Designing a minibinder against a four-helix bundle copper-binding protein

The target is a four-helix bundle copper-binding protein from Bacteroidota.

Target sequence: MKNQNHQALIQKLLNCALACENCAAQGFKEAHGAMMEKCIPMDIDCADICMLSARLLQRGSEISHEFLAICEKACRMCAEECGKHDHEHCKKCAQACKECADACHEHHGNVKID

Starting binder sequence: MYTKEEAIARLEEIFAILQSEDYTDEEFDALIAEVFDVVRAIADALKDPELLSPFGIKGLSGEEGVEEFRKKGEGEEVDLRYHIQQTINLLEQ

Folding the sequences together gives this model.
């Protein structure tokens, strides 16, 4: 297993999870309006999925490759939804999710399953 | 007495050790315990209980923290790194 390649991706997953958790927490406190109601659940889902992806990669799990495809999708959906909002925590979350989704894509898109 | 800078420096050292994967299970437990003790000490020194939130509100000792961290069933090395980074981010704000 090439642990160094996974550590860079793991770091992006941790960054994304942190940004999503912060975005959900700030959104809950600051925006009780309907505009943030979609963002918060997606942030929570994305953070959970990113942390599970990081655990799977660290363990060298056989399912990591397929799960990263799900993680990419979740991160792209979260980035799109958060990107609709002009709050600083939403901008940071959208950027972190986009970077994470791109990294997930490169990892699972370049790995060939026999 | 911990300063903010001392706490960040030690947390960063622990983060690097975790990333290296060069430790036994006993050493991992010791690292967990030290993280809880460092966070508790700096939260008290700065009078800022918000710093405890990455590890729960209770302000657990290192010994209590090891037990709680392992019990959750998701107490993996990356989870500890996540909480360390969360704490460093709070300290740097």
């Amino acid at each position: 297993m090439k642990n160094q390649n996974h550590q860079a991706l793991i770091q992006k997953l941790l960054n994304c999870a942190l940004a999503c958790e912060n975005c959900a927490a700030q959104g809950f406190k600051e925006a009780h309006g309907a505009m943030m109601e979609k963002c918060i659940p997606m942030d929570i889902d994305c953070a959970d999925i990113c942390m599970l992806s990081a655990r799977l990669l660290q363990r060298g799990s056989e399912i990591s490759h397929e799960f990263l495809a799900i993680c990419e999708k979740a991160c792209r959906m979260c980035a799109e939804e958060c990107g609709k909002h002009d709050h600083e925590h939403c901008k940071k979350c959208a950027q972190a999710c986009k970077e994470c989704a791109d990294a997930c894509h490169e990892h699972h898109g370049n790995v060939k399953i026999d | 007495m911990y300063t903010k800078e001392e706490a960040i420096a030690r947390l960063e050292e622990i983060f690097a050790i975790l990333q290296s994967e060069d430790y036994t299970d006993e050493e991992f437990d010791a690292l967990i315990a030290e993280v809880f003790d460092v966070v508790r000490a700096i939260a008290d020194a700065l009078k800022d209980p918000e710093l405890l939130s990455p590890f729960g509100i209770k302000g657990l000792s290192g010994e209590e923290g090891v037990e709680e961290f392992r019990k959750k069933g998701e107490g993996e090395e990356v989870d500890l790194r996540y909480h360390i980074q969360q704490t460093i981010n709070l300290l740097e704000q």

Every structure here, and every verdict on whether a change strengthens, weakens or maintains binding, is computed rather than measured.

1. What happens with F15V+Y82E, when binder Phe15 only grazes target Gln11, while binder Tyr82, on the fifth helix, rests against target Leu14, Ala17, Leu18 and Met51? Predicted affinity falls sharply, and neither change is kept. No reliable bound arrangement emerges. Putting a carboxylate against those nonpolar residues is the likely cause, although this candidate cannot separate the two changes.

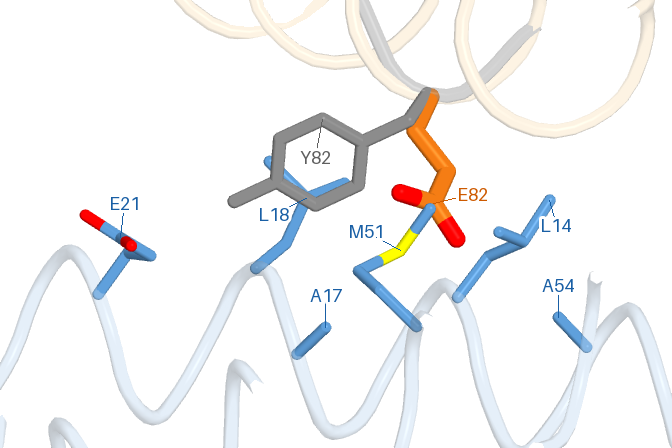
Y82E is laid onto the earlier pose, with the old side chain gray, the new one orange and target residues, including Leu14, Leu18 and Met51, blue. In every panel, a dashed line is a polar contact in that particular model; the description keeps to bonds found in a majority of the models.

2. How does a positive charge, Y82K, fare on the nonpolar patch that binder Tyr82 covers? It is predicted to be strongly deleterious, so the starting design stays. The binder cannot be placed with confidence. Lysine has a hydrocarbon stem, but it offers no flat face to the target's leucines, and its charged tip is probably costly to bury.

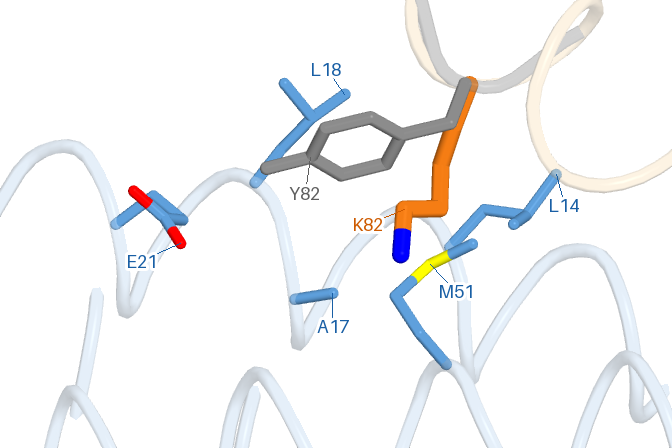
Y82K is overlaid on the earlier pose beside target Leu14, Ala17, Leu18 and Met51.

3. What if Y82I gives the binder a purely nonpolar side chain where its tyrosine meets target Leu14, Ala17, Leu18 and Met51? The candidate is far inferior by the score and is dropped. With no dependable complex to inspect, we can only infer that hydrophobicity is insufficient: a short, branched side chain may not span the surface that a ring covers.

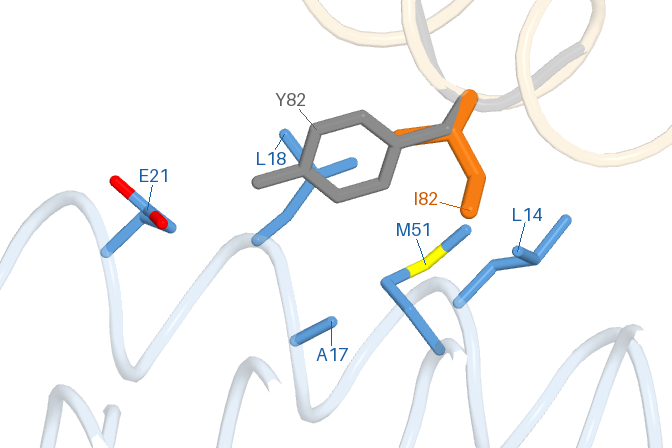
Y82I is set on the earlier pose, facing target Leu14, Ala17, Leu18 and Met51.

4. Binder Arg81 hydrogen-bonds to target Gln7 and leans on target Leu14, which binder Tyr82 also touches, so what should we expect from R81T+Y82F? Predicted affinity decreases greatly, and the pair is set aside. The binder finds no convincing position. Threonine is much shorter than arginine, while phenylalanine keeps the ring and loses the hydroxyl. Lost reach at position 81 is a plausible cause, but this pair alone cannot establish it.

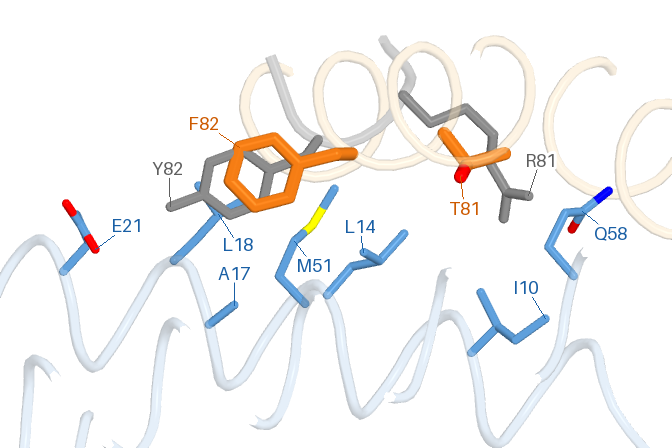
R81T+Y82F is shown with target residues including Ile10, Leu14, Leu18 and Met51.

5. What does E74M+Y82E do, replacing both binder Glu74, a loop residue that brushes target Arg55, and the tyrosine on the target's leucine patch? It is expected to reduce affinity severely and is not carried forward. The modelled complex is too uncertain to read. This candidate shares Y82E with the first, which points toward the exchange of ring for charge and leaves the effect of E74M unknown.

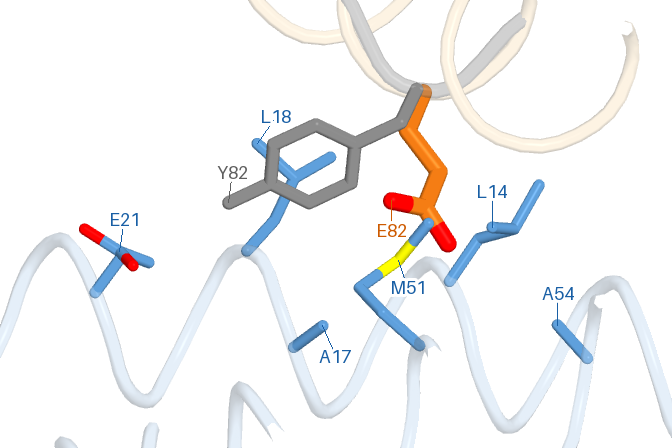
Y82E is superimposed on the earlier pose near target Leu14, Leu18, Met51 and Ala54.

6. Can histidine, in R81H alone, stand in for the binder arginine that reaches target Gln7 and Leu14? Predicted affinity falls steeply, and Arg81 stays. No trustworthy placement is found. Histidine is shorter and mostly uncharged, and one reasonable reading is that its small polar ring offers too little surface to the target's Leu14.

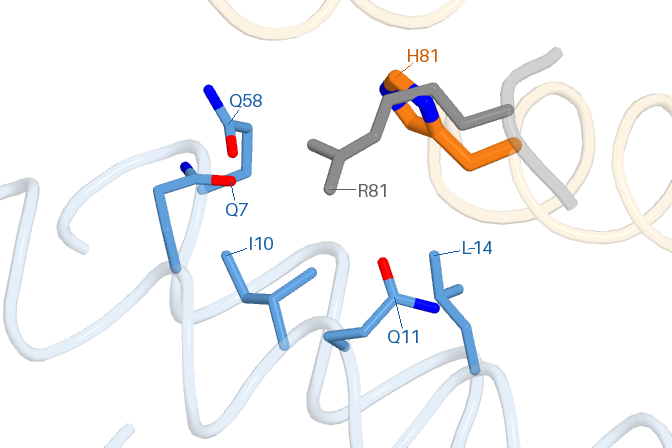
R81H is laid onto the earlier pose among target Gln7, Ile10, Gln11 and Leu14.

7. Leucine branches farther from the backbone than isoleucine, so how does Y82L do in place of the binder's ring against target Leu14, Ala17, Leu18 and Met51? It is predicted to be highly deleterious and is discarded. Again the binding geometry is unresolved. Two aliphatic replacements now agree, suggesting that this patch needs the breadth and flatness of an aromatic ring.

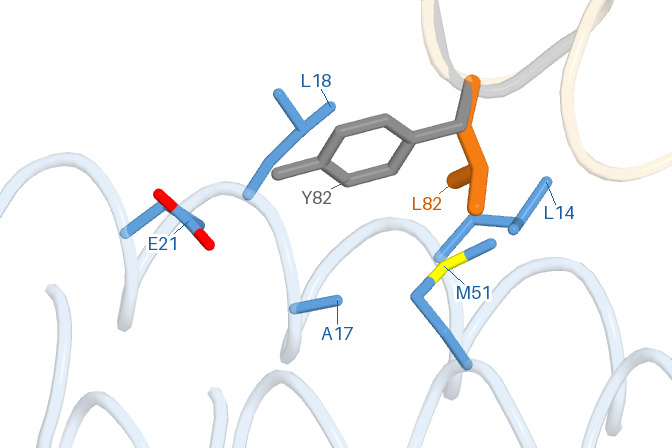
Y82L is overlaid on the earlier pose against target Leu14, Ala17, Leu18 and Met51.

8. What follows from E21R+E74L in the binder's loops, where Glu21 hydrogen-bonds to target Gln58 and Glu74 lightly touches target Arg55? The pair is predicted to be about neutral, and the starting design remains the best design so far. Binder Arg21 lies against Gln58 without the hydrogen bond, and binder Leu74 still only skims Arg55. Elsewhere, binder Tyr82 gains a hydrogen bond to the backbone of target Ala17, and binder Gln86 gains one to the target's own Glu21. These loop positions may be tolerant, or the gains may offset the loss.

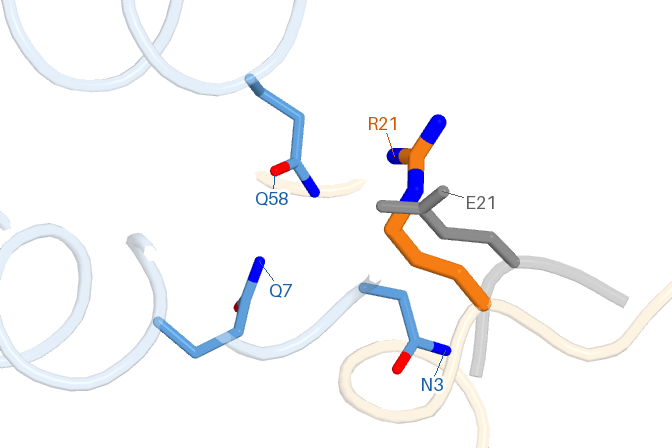
E21R appears with target Asn3, Gln7 and Gln58.

9. On the binder's first helix, Phe15 and Gln19 make only glancing contact with target Gln11 and Gln7, respectively, so what comes of F15E+Q19Y? The candidate is far inferior by the score, and neither change survives. It yields no credible complex, and such faint original contacts do not explain so large an effect. Perhaps a charge in place of Phe15 disturbs the binder's own packing, or the new tyrosine crowds the interface.

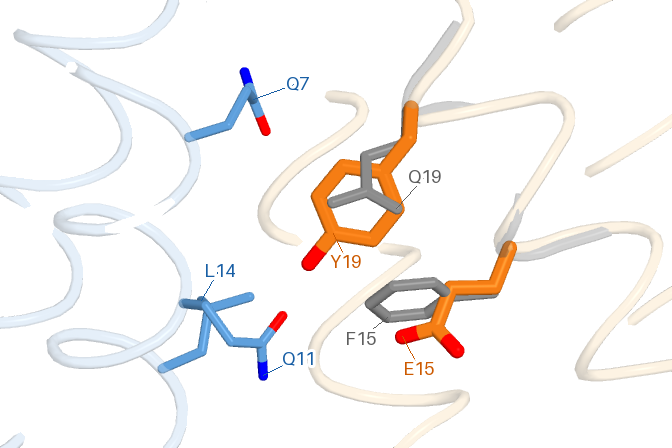
F15E+Q19Y is placed on the earlier pose near target Gln7, Gln11 and Leu14.

10. Binder Val78 nestles against target Ala54, Arg55 and Gln58, and binder Asp79 forms a salt bridge with that arginine, so what if V78L+D79E adds a carbon to each? Predicted affinity decreases, and the shorter residues are retained. Leu78 touches the same partners and Glu79 keeps the bridge. However, binder Glu76 loses both its contact with Arg55 and its salt bridge to target Arg59, which pairs with binder Glu74 instead. The extra length seems to unsettle the local fit, though either change could be responsible.

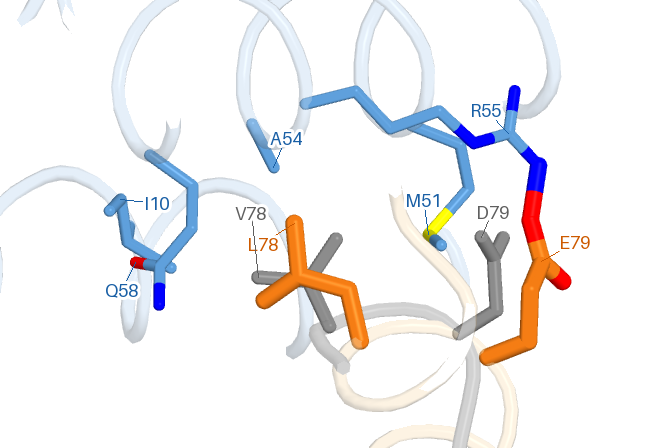
V78L+D79E is shown beside target residues including Ala54, Arg55 and Gln58.

11. How does an aromatic ring, V78Y, suit the spot where the binder's valine meets target Ala54, Arg55 and Gln58? It is expected to reduce affinity greatly, so Val78 remains. The prediction settles on no reliable docking. The valine probably occupies a tight space between helices, where a tyrosine would push the partners apart.

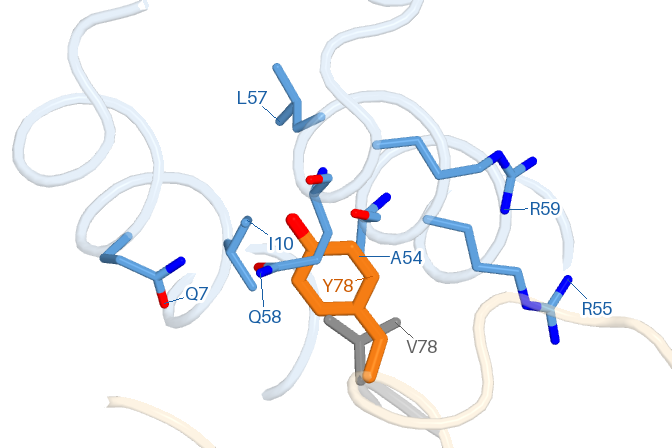
V78Y is superimposed on the earlier pose among target Ile10, Ala54, Arg55 and Gln58.

12. What about F15L+R81Y, given binder Phe15's slight contact with target Gln11, and binder Arg81's hydrogen bond to target Gln7 and packing against Leu14? Predicted affinity is essentially unchanged, and the pair is not adopted. Binder Leu15 grazes Gln11, and Tyr81 keeps the Leu14 contact without the hydrogen bond. Binder Gln19 now presses on Gln7, while binder Glu76 leaves target Arg55. Set beside the histidine result, this suggests that enough bulk to cover Leu14 matters more at position 81 than charge does.

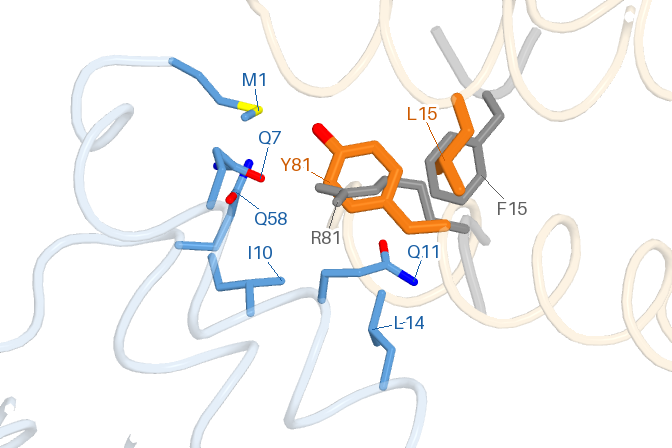
F15L+R81Y is drawn with target residues including Gln7, Gln11 and Leu14.

13. Binder Glu76 rests on target Arg55 and forms a salt bridge with target Arg59, while binder Tyr82 covers the leucine patch, so where does E76R+Y82F lead? Predicted affinity rises, and this becomes the best design so far. Arg76 has no steady partner, but Phe82 keeps target Leu14, Ala17, Leu18 and Met51 and also touches target Glu21. Binder Phe15 settles against target Gln11, binder Arg81 hydrogen-bonds to that glutamine, and binder Glu74 meets Arg59. The interface may be seated better, although neither change can take sole credit. The tyrosine hydroxyl appears dispensable, which makes R81T the likelier problem in the fourth candidate.

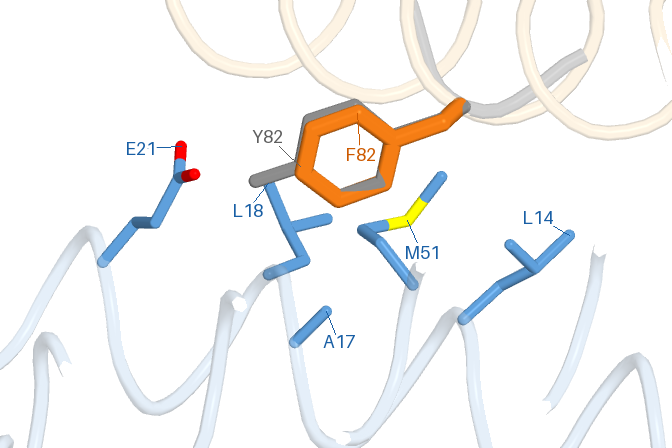
Y82F faces target Leu14, Ala17, Leu18, Glu21 and Met51.

14. In this design, binder Glu21 touches target Lys2 and hydrogen-bonds to target Gln7, while binder Glu77 lies against target Gln58 and hydrogen-bonds to it, so what does E21H+E77R do? It is predicted to be strongly deleterious, and both glutamates stay. No well-defined complex results. Lost hydrogen bonds, or added positive charge near the target's arginines, could be the reason. Position 21 accepts arginine in the eighth candidate, so suspicion leans toward E77R, though that change is not tested alone.

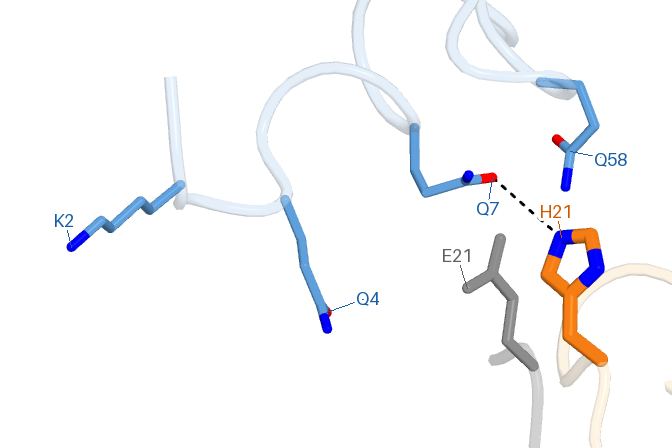
E21H is shown with target Lys2, Gln4, Gln7 and Gln58.

15. What happens when D79N keeps the shape of binder Asp79 but removes the charge that pairs with target Arg55? The candidate is inferior by the score, and the aspartate is kept. Asn79 makes only faint contact with target Met51 and Arg55. Because this change comes alone and hardly alters size, it is good evidence that the salt bridge contributes to predicted affinity.

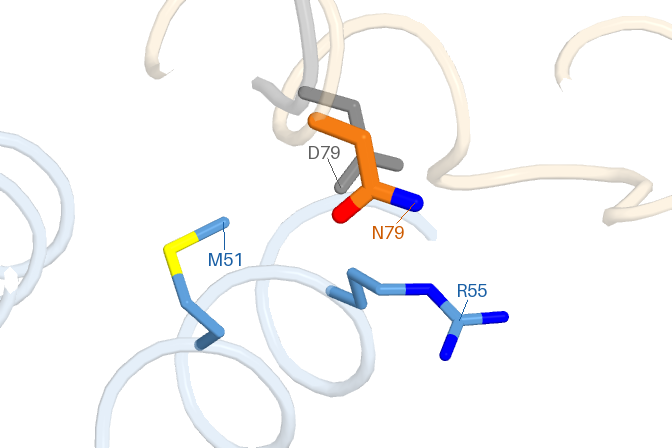
D79N appears beside target Met51 and Arg55.

16. Binder Asn89, farther along the fifth helix, only just reaches target Leu18, so what is the effect of N89T? It is predicted to be beneficial and joins the best design so far. Thr89 touches Leu18 just as lightly, so the contacts do not explain the gain. Threonine's methyl group may suit the edge of a nonpolar patch better than an amide does.

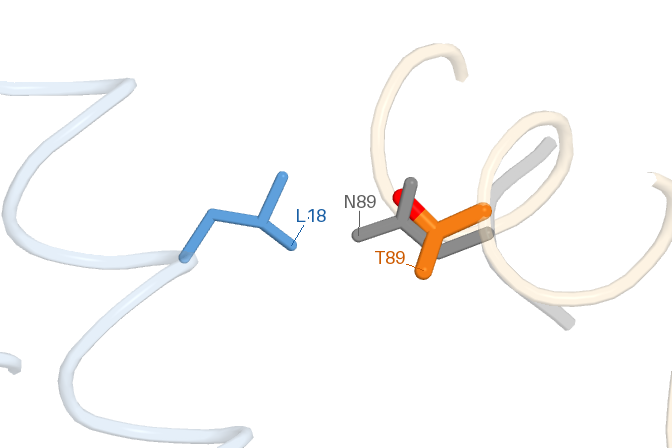
N89T is drawn next to target Leu18.

17. What should we make of I57N+R76F, where binder Ile57 sits in a loop without lasting target contact, and binder Arg76 now lies against the like-charged target Arg55? Predicted affinity increases, and both changes are carried forward. Phe76 rests against Arg55, while binder Glu21 loses its contact with target Lys2. An uncharged ring plausibly preserves packing while removing repulsion. Still, I57N could act through the binder's own structure, and the two effects are not separated.

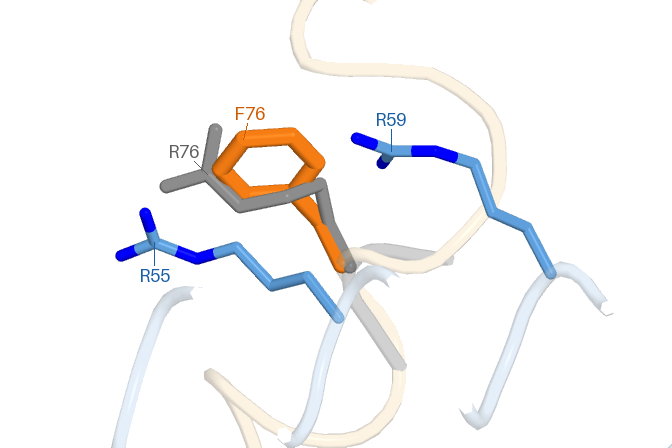
R76F is shown with target Arg55 and Arg59.

18. With those changes in place, how does F82V fare where the binder's phenylalanine covers target Leu14, Ala17, Leu18 and Met51? Predicted affinity falls a long way, and Phe82 is retained. The binder has no dependable position on the target. Valine is smaller than either isoleucine or leucine, and presumably leaves much of the patch uncovered.

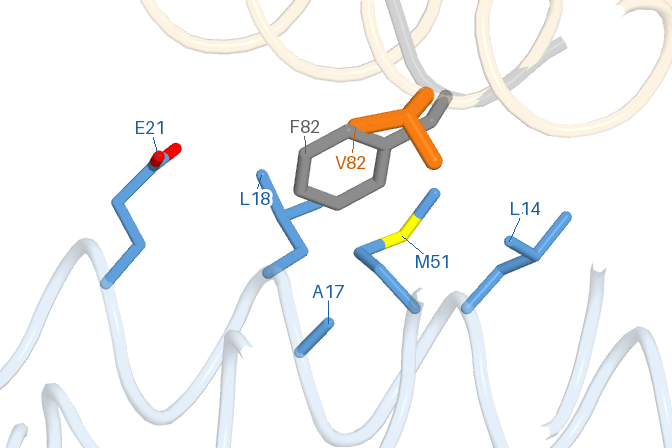
F82V is laid onto the earlier pose beside target Leu14, Ala17, Leu18 and Met51.

19. Binder Glu74 now forms a salt bridge with target Lys2 and meets target Arg59 through packing and a backbone hydrogen bond, while binder Val78 sits among target Ile10, Ala54, Arg55 and Gln58. What does E74R+V78E bring? It is expected to reduce affinity sharply, and neither change is taken. The resulting complex is too uncertain to show contacts. Arg74 would bring positive charge toward two positive target residues, and Glu78 would bury a carboxylate in a partly nonpolar space, so either could account for the loss.

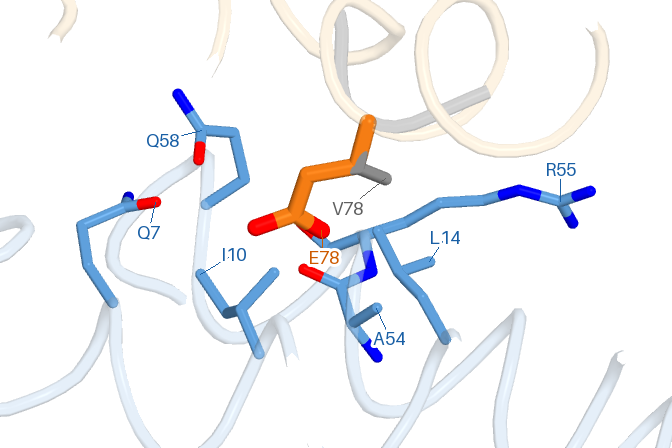
V78E is overlaid on the earlier pose among target Ile10, Ala54, Arg55 and Gln58.

The best design overall is the seventeenth candidate, which carries I57N+E76F+Y82F+N89T relative to the start. It is far superior to the starting design by the score, and its interface is predicted with confidence.

Final binder sequence: MYTKEEAIARLEEIFAILQSEDYTDEEFDALIAEVFDVVRAIADALKDPELLSPFGNKGLSGEEGVEEFRKKGEGFEVDLRFHIQQTITLLEQ

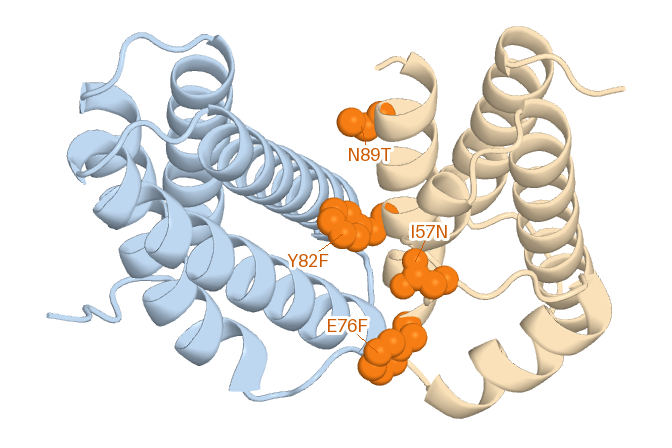
The whole final complex shows the target in pale blue and the binder in pale orange, with side chains that differ from the start as orange spheres.

What, then, does this target want from a binder? The predictions favor an interface carried by the binder's fifth helix, with an aromatic ring at position 82 over target Leu14, Ala17, Leu18 and Met51. They favor a large residue at 81, arginine or possibly tyrosine, against target Leu14, a compact valine at 78 near target Ala54, and aspartate at 79 paired with target Arg55. Threonine is preferred to asparagine at 89. Phenylalanine at 76 appears to suit Arg55, though its evidence is shared with binder Asn57.

Around that core, the modelled contacts are largely polar. Binder Glu21, Arg81, Gln85 and Gln86 between them hydrogen-bond to target Gln7, Gln11, Asn15, Glu21 and Gln58, binder Glu74 pairs with target Lys2, and binder Phe15 rests on target Gln11.

The predictions argue against charged or aliphatic side chains at binder position 82, shorter ones at 81, a bulky ring at 78 and loss of the charge at 79. More tentatively, because these changes come in pairs, they also discourage an acid at 15 or 78 and a charge reversal at 74 or 77.